The binder, an antibody Fv, covered a surface of short helices and loops on a halobacterial output domain-containing protein from Haladaptatus. That surface mixed nonpolar side chains with polar and acidic ones. All structures and outcomes described here were computed, and no affinity measurement supports them.

Target sequence, possibly one domain of the protein: MTSGDQFEPSTKTVNSLAIVEAVANREGVPALQLQPPLYEAVDPDALDTLLTTERSVSQSPITIQFEYAGYRIIVDSDDEFRIE

Starting Fv: VH: EVQLLESGPGLVKPSQTLSLTCTVSGGSVSGSDYLWSWIRQHPGKGLEWIGYIYSDGEINYNPSLKSRVAMSVDTSKNQFSLTLSSVTAADTAVYYCARFHLIKEYFDIWGQGTLVTVSS VL: DIQMTQSPSSLSASVGDRVTIACRASQSISSNLNWYQQKPGKAPKLLIYAASKLQSGVPSRFSGSGSGTDFTLTISSVRPEDFATYFCQQSYSSRSTFGQGTKVDIK

Here is the predicted structure of the unmutated complex.
């Protein structure tokens, strides 16, 4: 069974908080109830730093993918990410 | 730098309501990155979590205190508050306000603490 | 309710000693465990998060290990400023709980 491939359109900066809030919304639970927490999948500070550097320094075509809370998270180089 | 400071009466009589306020400076209570919390420490004992205030205004209370506790946020004053009704001597403790990092899941900033004594 | 049990309740150490403090959860909490230091009259201060990650500004003589139900805080060579009470705290559930504390005294 394929998970829905949905973009998370937002005027908001893509960062650790945006990803956690989007997954919590899909699960219908408060963010603190998600298991496992994001930091078991990625370093949140490293992720946020990488996304900030990509947006402010150069137009580099970087795609970031990781598994989190049973979803595949795909972050393109712009202001959007997908949850599969 | 963000700082938290507890204020309120240090002495409360049994059966009355304990009221405390935490003032946040150098940052905002409205941020979505953080939860706001009260934690107490009984004399010579460990720490007891009282509740979380989420950025959307939802509150999660310790079930053992839920019937007597209320927490709230006043964004115009950059404060959050605790009331505990029907207090007894067992409620004597140092009360801390604290900031909880939602993503990293730890308490990263604490107030200095205020002792509340429940005594006749 | 996830109960956190620390051992020992207290210990005495000399400067330079290796100190080990244990924390046990009543059910698996994965790696969702934090360690705090508290000096008399002060609020707790975060040392270790996510079981083993050192908070910024914390000396490298502090380390944490474990996952599941059994966790350890280690001070490799105790210094005078390390005599304090140490607490573990789980954030696995939406209801934080703390261990009862371990007091580390000078011998």
């Amino acid at each position: 069974m394929t998970s829905g491939d949905q973009f998370e359109p937002s005027t908001k900066t893509v960062n650790s908080l945006a990803i956690v809030e989007a997954v919590a919304n899909r699960e219908g639970v408060p963010a603190l109830q998600l298991q496992p927490p994001l930091y078991e999948a990625v370093d949140p500070d490293a992720l946020d730093t990488l996304l900030t550097t990509e947006r402010s320094v150069s137009q580099s075509p970087i795609t970031i993918q990781f598994e989190y809370a049973g979803y595949r998270i795909i972050v393109d180089s712009d202001d959007e990410f997908r949850i599969e | 730098e963000v700082q938290l400071l507890e204020s309120g009466p240090g002495l409360v009589k049994p059966s009355q309501t304990l009221s405390l306020t935490c003032t946040v400076s150098g940052g905002s209570v409205s941020g979505s990155d953080y939860l706001w919390s009260w934690i107490r420490q009984h004399p010579g004992k460990g720490l007891e979590w009282i509740g979380y205030i989420y950025s959307d205004g939802e509150i999660n209370y310790n079930p053992s205190l839920k019937s007597r506790v209320a927490m709230s946020v006043d964004t115009s004053k950059n404060q959050f508050s605790l009331t505990l009704s029907s207090v007894t001597a067992a409620d004597t403790a140092v009360y801390y306000c604290a900031r909880f990092h939602l993503i990293k899941e730890y308490f990263d900033i604490w107030g200095q603490g205020t002792l509340v004594t429940v005594s006749s | 309710d996830i109960q956190m049990t620390q051992s020992p309740s207290s210990l005495s150490a000399s400067v330079g000693d290796r100190v080990t403090i244990a924390c046990r959860a009543s059910q698996s909490i994965s790696s969702n465990l934090n360690w705090y230091q508290q000096k008399p009259g002060k609020a707790p201060k975060l040392l270790i998060y996510a079981a083993s990650k050192l908070q910024s500004g914390v000396p490298s003589r502090f380390s944490g290990s474990g996952s599941g139900t059994d966790f350890t805080l280690t001070i490799s060579s105790v210094r005078p400023e390390d005599f304090a009470t140490y607490f573990c705290q789980q954030s696995y559930s939406s209801r934080s709980t703390f261990g009862q504390g371990t007091k580390v005294d000078i011998k």

HC and LC denote the binder's heavy and light chains, each numbered sequentially rather than by an antibody scheme. Residues without either prefix belong to the target.

At the start, HC I103 in CDR-H3 rested on S16, L17, V20 and P44, and HC K104 formed a salt bridge with D45. Several HC side chains surrounded L32, while the LC met Q35, Y39 and E40. Each trial was built on the current lead, the best design so far, and compared with it.

## Trial 1: HC 103 and LC 31

HC I103→A with LC S31→E had a negative predicted effect, and the starting design remained the lead. The variant could not be placed reliably on the target. Alanine removed most of the side chain that had covered S16, L17, V20 and P44. In CDR-L1, glutamate replaced a serine that had grazed Y39 and the acidic E40. Lost packing, charge repulsion or both could have been responsible.

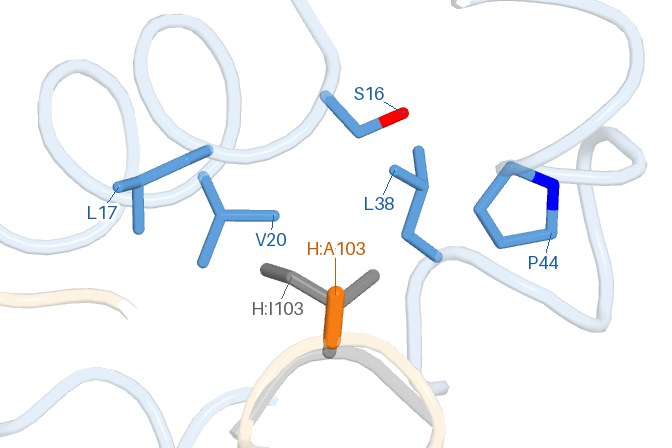
HC I103→A, overlaid on the earlier design's pose near S16, L17, V20, L38 and P44, with the old side chain gray, the new one orange and target residues blue. Throughout, dashed lines are the polar contacts of just the one model drawn; the text follows the consensus of the predictions, so the two can differ.

## Trial 2: HC 103 and LC 96

The predicted effect of HC I103→V with LC S96→W was positive, and both mutations were carried forward. Valine, one carbon shorter but still branched and nonpolar, kept isoleucine's contacts. In CDR-L3, LC S96 had made no consistent contact, whereas tryptophan reached L32, which HC E105 ceased to touch. A broad aromatic ring plausibly suited this leucine, although neither mutation was tested alone.

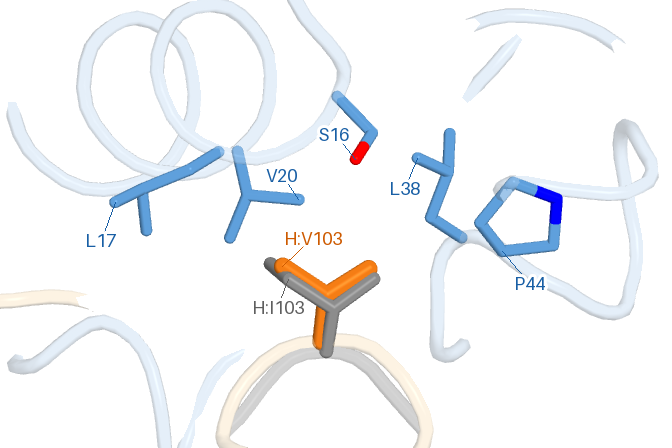
HC I103→V beside target S16, L17, V20, L38 and P44.

## Trial 3: HC 104

HC K104→V had a strongly negative predicted effect and was discarded. Lysine had lain against D45 and formed a salt bridge with it; with valine, the model found no dependable binding position. Valine is short and uncharged, so this single mutation suggested that the charge pair helped anchor CDR-H3.

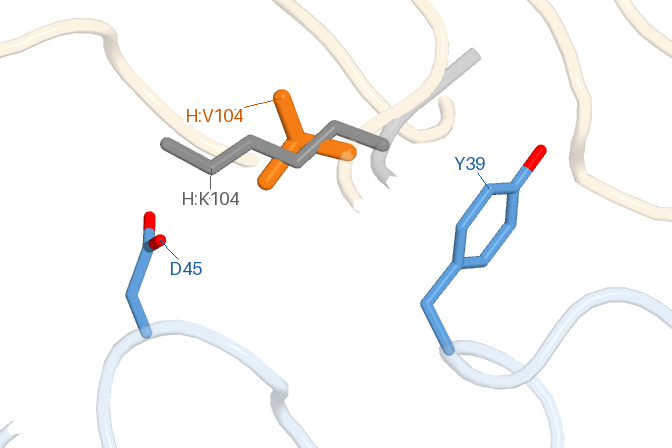
HC K104→V with target Y39 and D45.

## Trial 4: HC 32 and HC 104

Combining HC S32→A with HC K104→R gave a negative predicted effect, leaving the lead unchanged. In CDR-H1, alanine only brushed L17 and E21, as serine had. Arginine preserved the D45 salt bridge and added one to D48. These contacts did not explain the decline, but an extra charge pair evidently did not guarantee a better design.

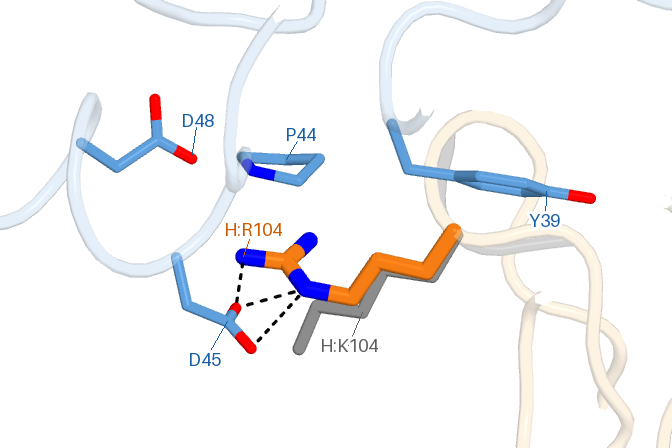
HC K104→R near target Y39, P44, D45 and D48.

## Trial 5: HC 54 and HC 102

For HC Y54→L with HC L102→R, the predicted effect was strongly negative, and neither was kept. HC Y54 in CDR-H2 had only skimmed E21, while HC L102 in CDR-H3 had pressed against A31. The variant's placement was uncertain. Putting a large, charged side chain at a nonpolar contact may have been costly, though losing the tyrosine ring could also have mattered.

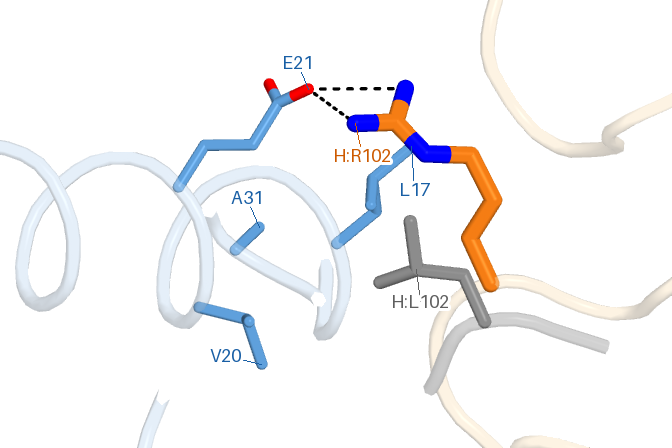
HC L102→R among target L17, V20, E21 and A31.

## Trial 6: HC 35 and LC 30

HC L35→V and LC S30→G together had a positive predicted effect and entered the current lead. Valine in CDR-H1 maintained leucine's contact with L32, and HC L102 now touched L32 as well. Glycine in CDR-L1 gave up serine's hydrogen bond to E40 and made only marginal contact. The smaller residues may have let the loops settle better around L32, but their contributions could not be separated.

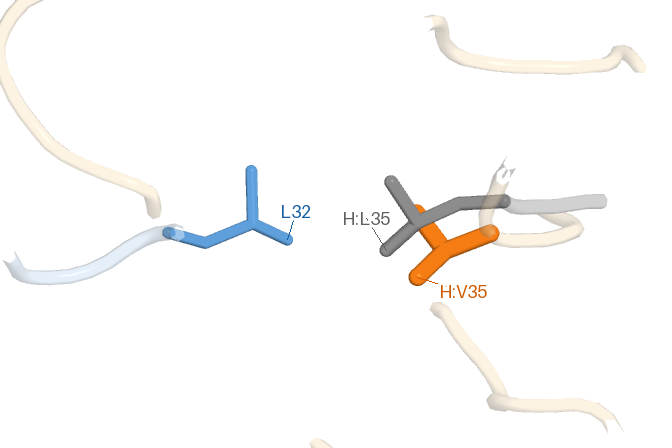
HC L35→V next to target L32.

## Trial 7: HC 104 and LC 96

HC K104→E with LC W96→Y produced a large negative predicted effect and was dropped. No reliable complex emerged. Glutamate turned the salt-bridge partner of D45 into a like charge, and tyrosine offered L32 a smaller ring than tryptophan. The charge reversal was the likelier cause, since removing the lysine alone had been damaging in trial 3.

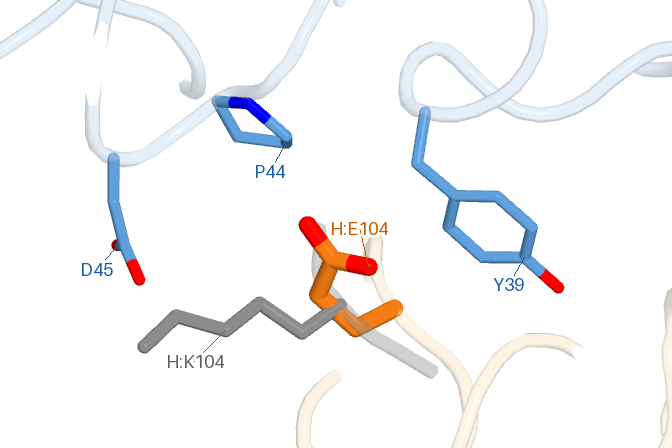
HC K104→E, superimposed on the earlier design's pose, with target Y39, P44 and D45.

## Trial 8: HC 54 and LC 30

The pair HC Y54→F and LC G30→E had a strongly negative predicted effect, so the lead stood. Phenylalanine packed against L32, where tyrosine had only grazed P30, A31 and L32, and HC L102 shifted from L32 to A31. The new glutamate sat close to E40. Repulsion between these acids was a plausible cause, although the rearrangement around L32 could not be excluded.

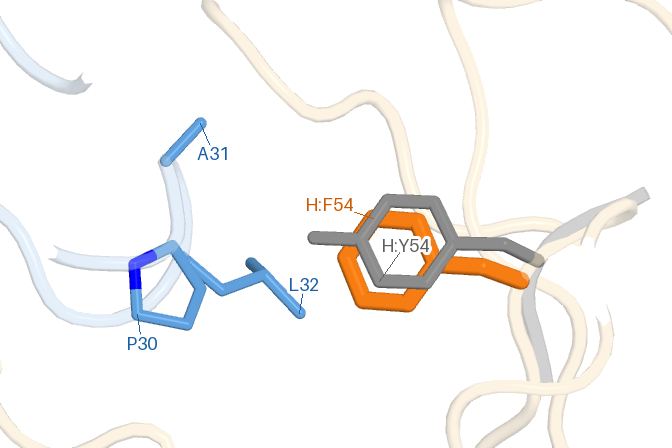
HC Y54→F beside target P30, A31 and L32.

## Trial 9: LC 92

LC Y92→F was predicted to be neutral and was not adopted. In CDR-L3, phenylalanine lay against Q35 as tyrosine had, although the backbone hydrogen bond to Q35 was no longer seen. The ring appeared sufficient here, with little owed to the tyrosine hydroxyl.

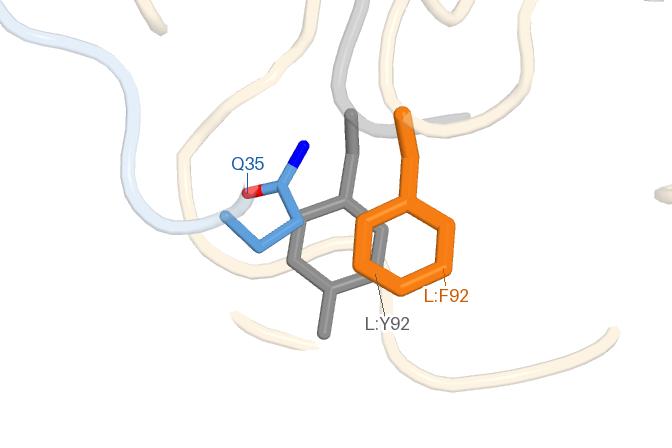
LC Y92→F with target Q35.

## Trial 10: HC 103 and LC 94

With HC V103→N and LC S94→D, the predicted effect was strongly negative, and both were rejected. Valine had covered S16, L17, V20 and P44, and LC S94 in CDR-L3 had touched L32. The variant's contacts could not be established. Both mutations brought strongly polar groups to largely nonpolar sites, where the cost of shedding water might have gone unrepaid.

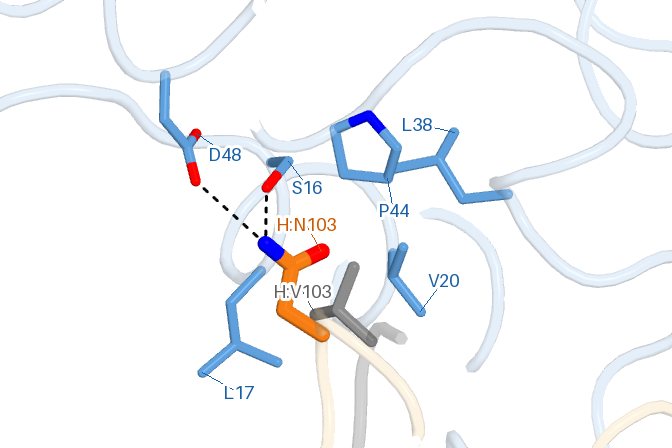
HC V103→N amid target S16, L17, V20, L38, P44 and D48.

## Trial 11: HC 32

HC S32→M made no appreciable predicted difference, and the serine stayed. Serine had brushed L17, and the longer methionine made only glancing contact with L17 and E21. The position seemed too peripheral for extra nonpolar bulk to help.

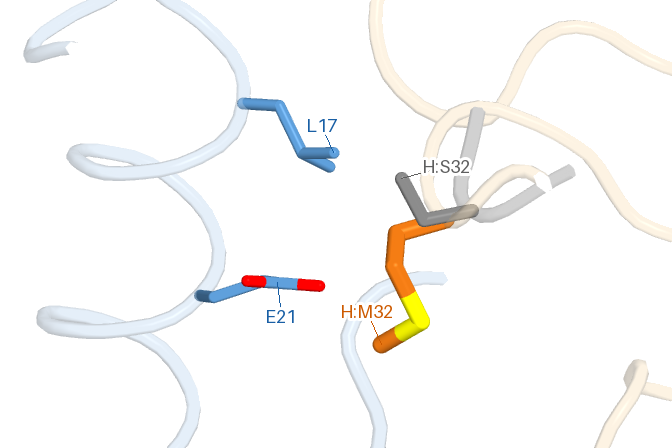
HC S32→M near target L17 and E21.

## Trial 12: HC 35 and LC 50

HC V35→K with LC A50→S was strongly negative in its predicted effect and went no further. Valine had contacted L32, and alanine in CDR-L2 had rested on Y39; the variant had no well-defined position on the target. Burying a lysine charge beside L32 was probably the greater disturbance, but the added serine hydroxyl was not tested separately.

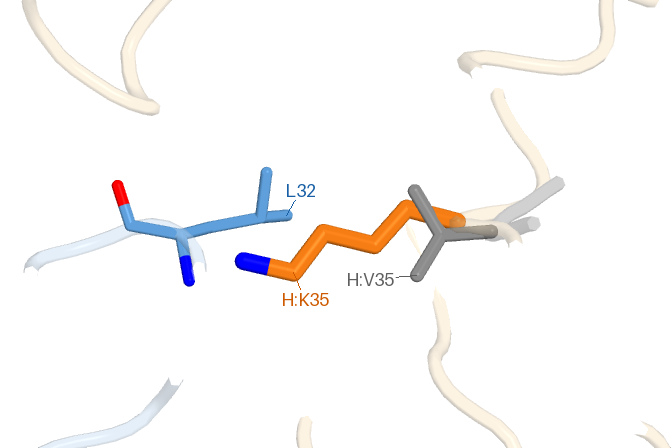
HC V35→K, laid onto the earlier design's pose, beside target L32.

## Trial 13: HC 105

HC E105→D had a large negative predicted effect, and the glutamate was retained. This CDR-H3 residue had lain against Y39, whereas the aspartate variant could not be confidently positioned. Because the charge was unchanged, side-chain length appeared to matter, perhaps for reaching the tyrosine ring or supporting the loop's shape.

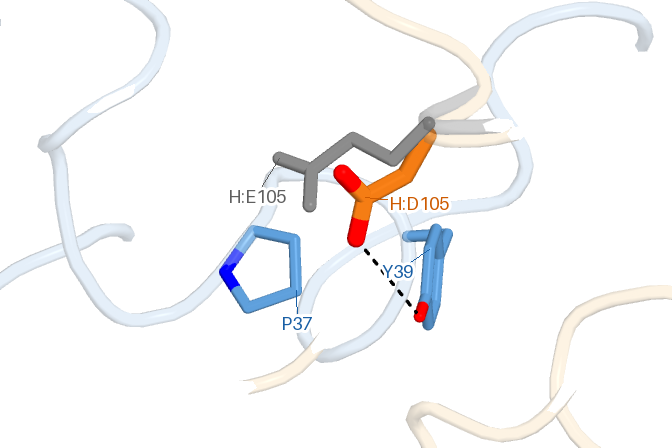
HC E105→D with target P37 and Y39.

## Trial 14: HC 52 and HC 103

The predicted effect of HC Y52→W with HC V103→I was negligible, and the lead did not change. Tryptophan in CDR-H2 met L32 as tyrosine had, and isoleucine reproduced valine's contacts. Elsewhere, HC E58 reached P30 and LC N32 gained a hydrogen bond to Q35, without net benefit. Both mutated positions seemed to tolerate a somewhat larger residue of the same kind, unless opposing effects cancelled.

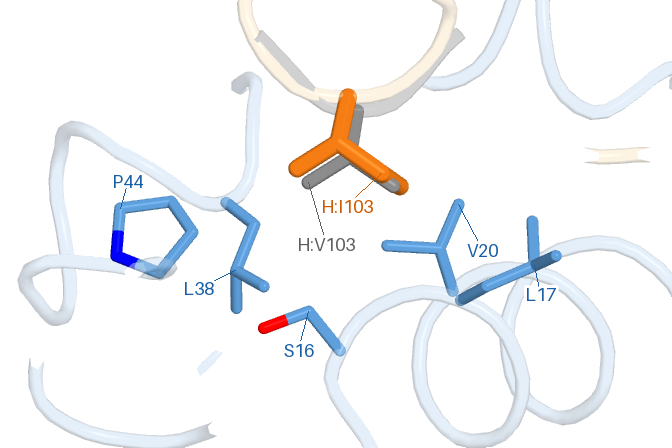
HC V103→I against target S16, L17, V20, L38 and P44.

## Trial 15: LC 32

LC N32→Q had a strongly positive predicted effect, and the variant became the current lead. In CDR-L1, asparagine had touched P37 and hydrogen-bonded to Y39. Glutamine, one methylene longer, hydrogen-bonded to Q35 and packed against both P37 and Y39, while LC S94 lost its packing against L32. A bond to Q35 had brought no net gain in trial 14, so the benefit probably came from combining it with broader packing.

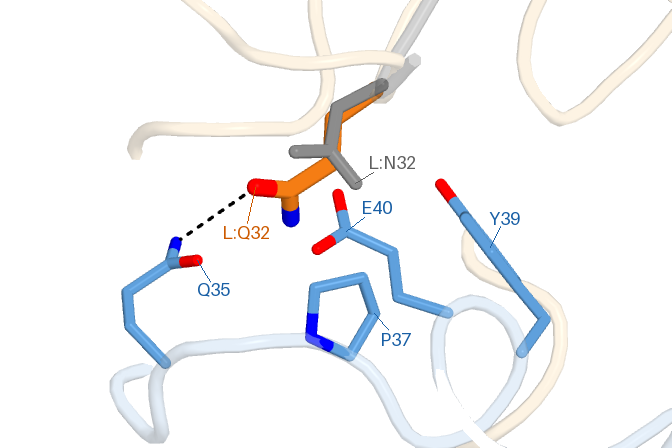
LC N32→Q among target Q35, P37, Y39 and E40.

## Trial 16: LC 94

For LC S94→T, the predicted effect was neutral, and the mutation was not kept. Serine had only skimmed L32 and Q33, whereas threonine, with its extra methyl group, packed against L32. That leucine was already well surrounded, which may explain why further contact added little.

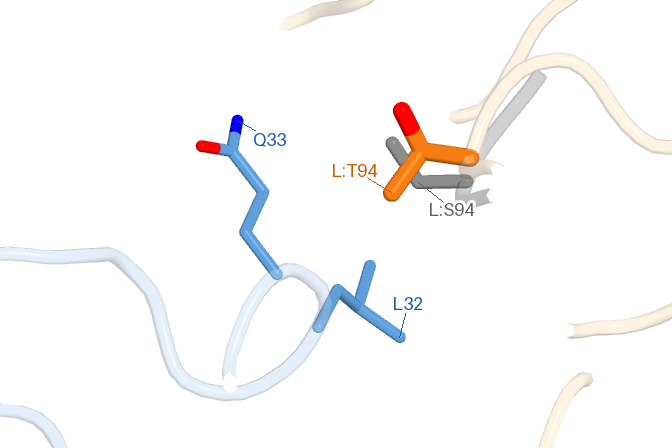
LC S94→T near target L32 and Q33.

## The resulting design

The best design came from trial 15 and carried HC L35→V, HC I103→V, LC S30→G, LC N32→Q and LC S96→W. Their combined predicted effect relative to the start was strongly positive, and the interface was modelled with confidence.

Final Fv: VH: EVQLLESGPGLVKPSQTLSLTCTVSGGSVSGSDYVWSWIRQHPGKGLEWIGYIYSDGEINYNPSLKSRVAMSVDTSKNQFSLTLSSVTAADTAVYYCARFHLVKEYFDIWGQGTLVTVSS VL: DIQMTQSPSSLSASVGDRVTIACRASQSIGSQLNWYQQKPGKAPKLLIYAASKLQSGVPSRFSGSGSGTDFTLTISSVRPEDFATYFCQQSYSSRWTFGQGTKVDIK

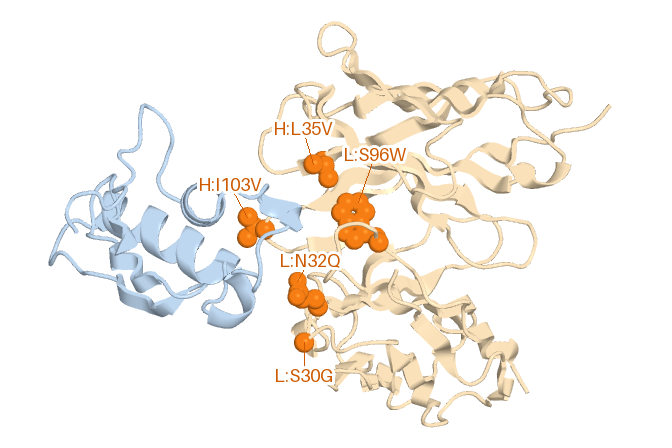
The whole final complex, with the target pale blue, the binder pale orange and side chains that differ from the start shown as orange spheres.

## What the target favored

The predictions favored nonpolar cover for the target's hydrophobic sites. L32 was enclosed by aliphatic HC V35 and HC L102 and aromatic HC Y52, HC F100 and LC W96. The patch formed by S16, L17, V20, L38 and P44 suited a branched nonpolar residue, valine or isoleucine, at HC 103.

Elsewhere, the favored residues were lysine at HC 104 to pair with D45, glutamate at HC 105 to meet Y39, and an aromatic ring at LC 92 against Q35. Glutamine at LC 32, spanning Q35, P37 and Y39, gave the clearest predicted gain. Small residues completed this side, with LC A50 against Y39 and LC S31 hydrogen-bonded to E40.

The predictions argued most directly against replacing HC K104 with a nonpolar residue or shortening HC E105. Paired mutations also suggested avoiding acids near E40 or D45, charged side chains around L32, and a very small or polar residue at HC 103.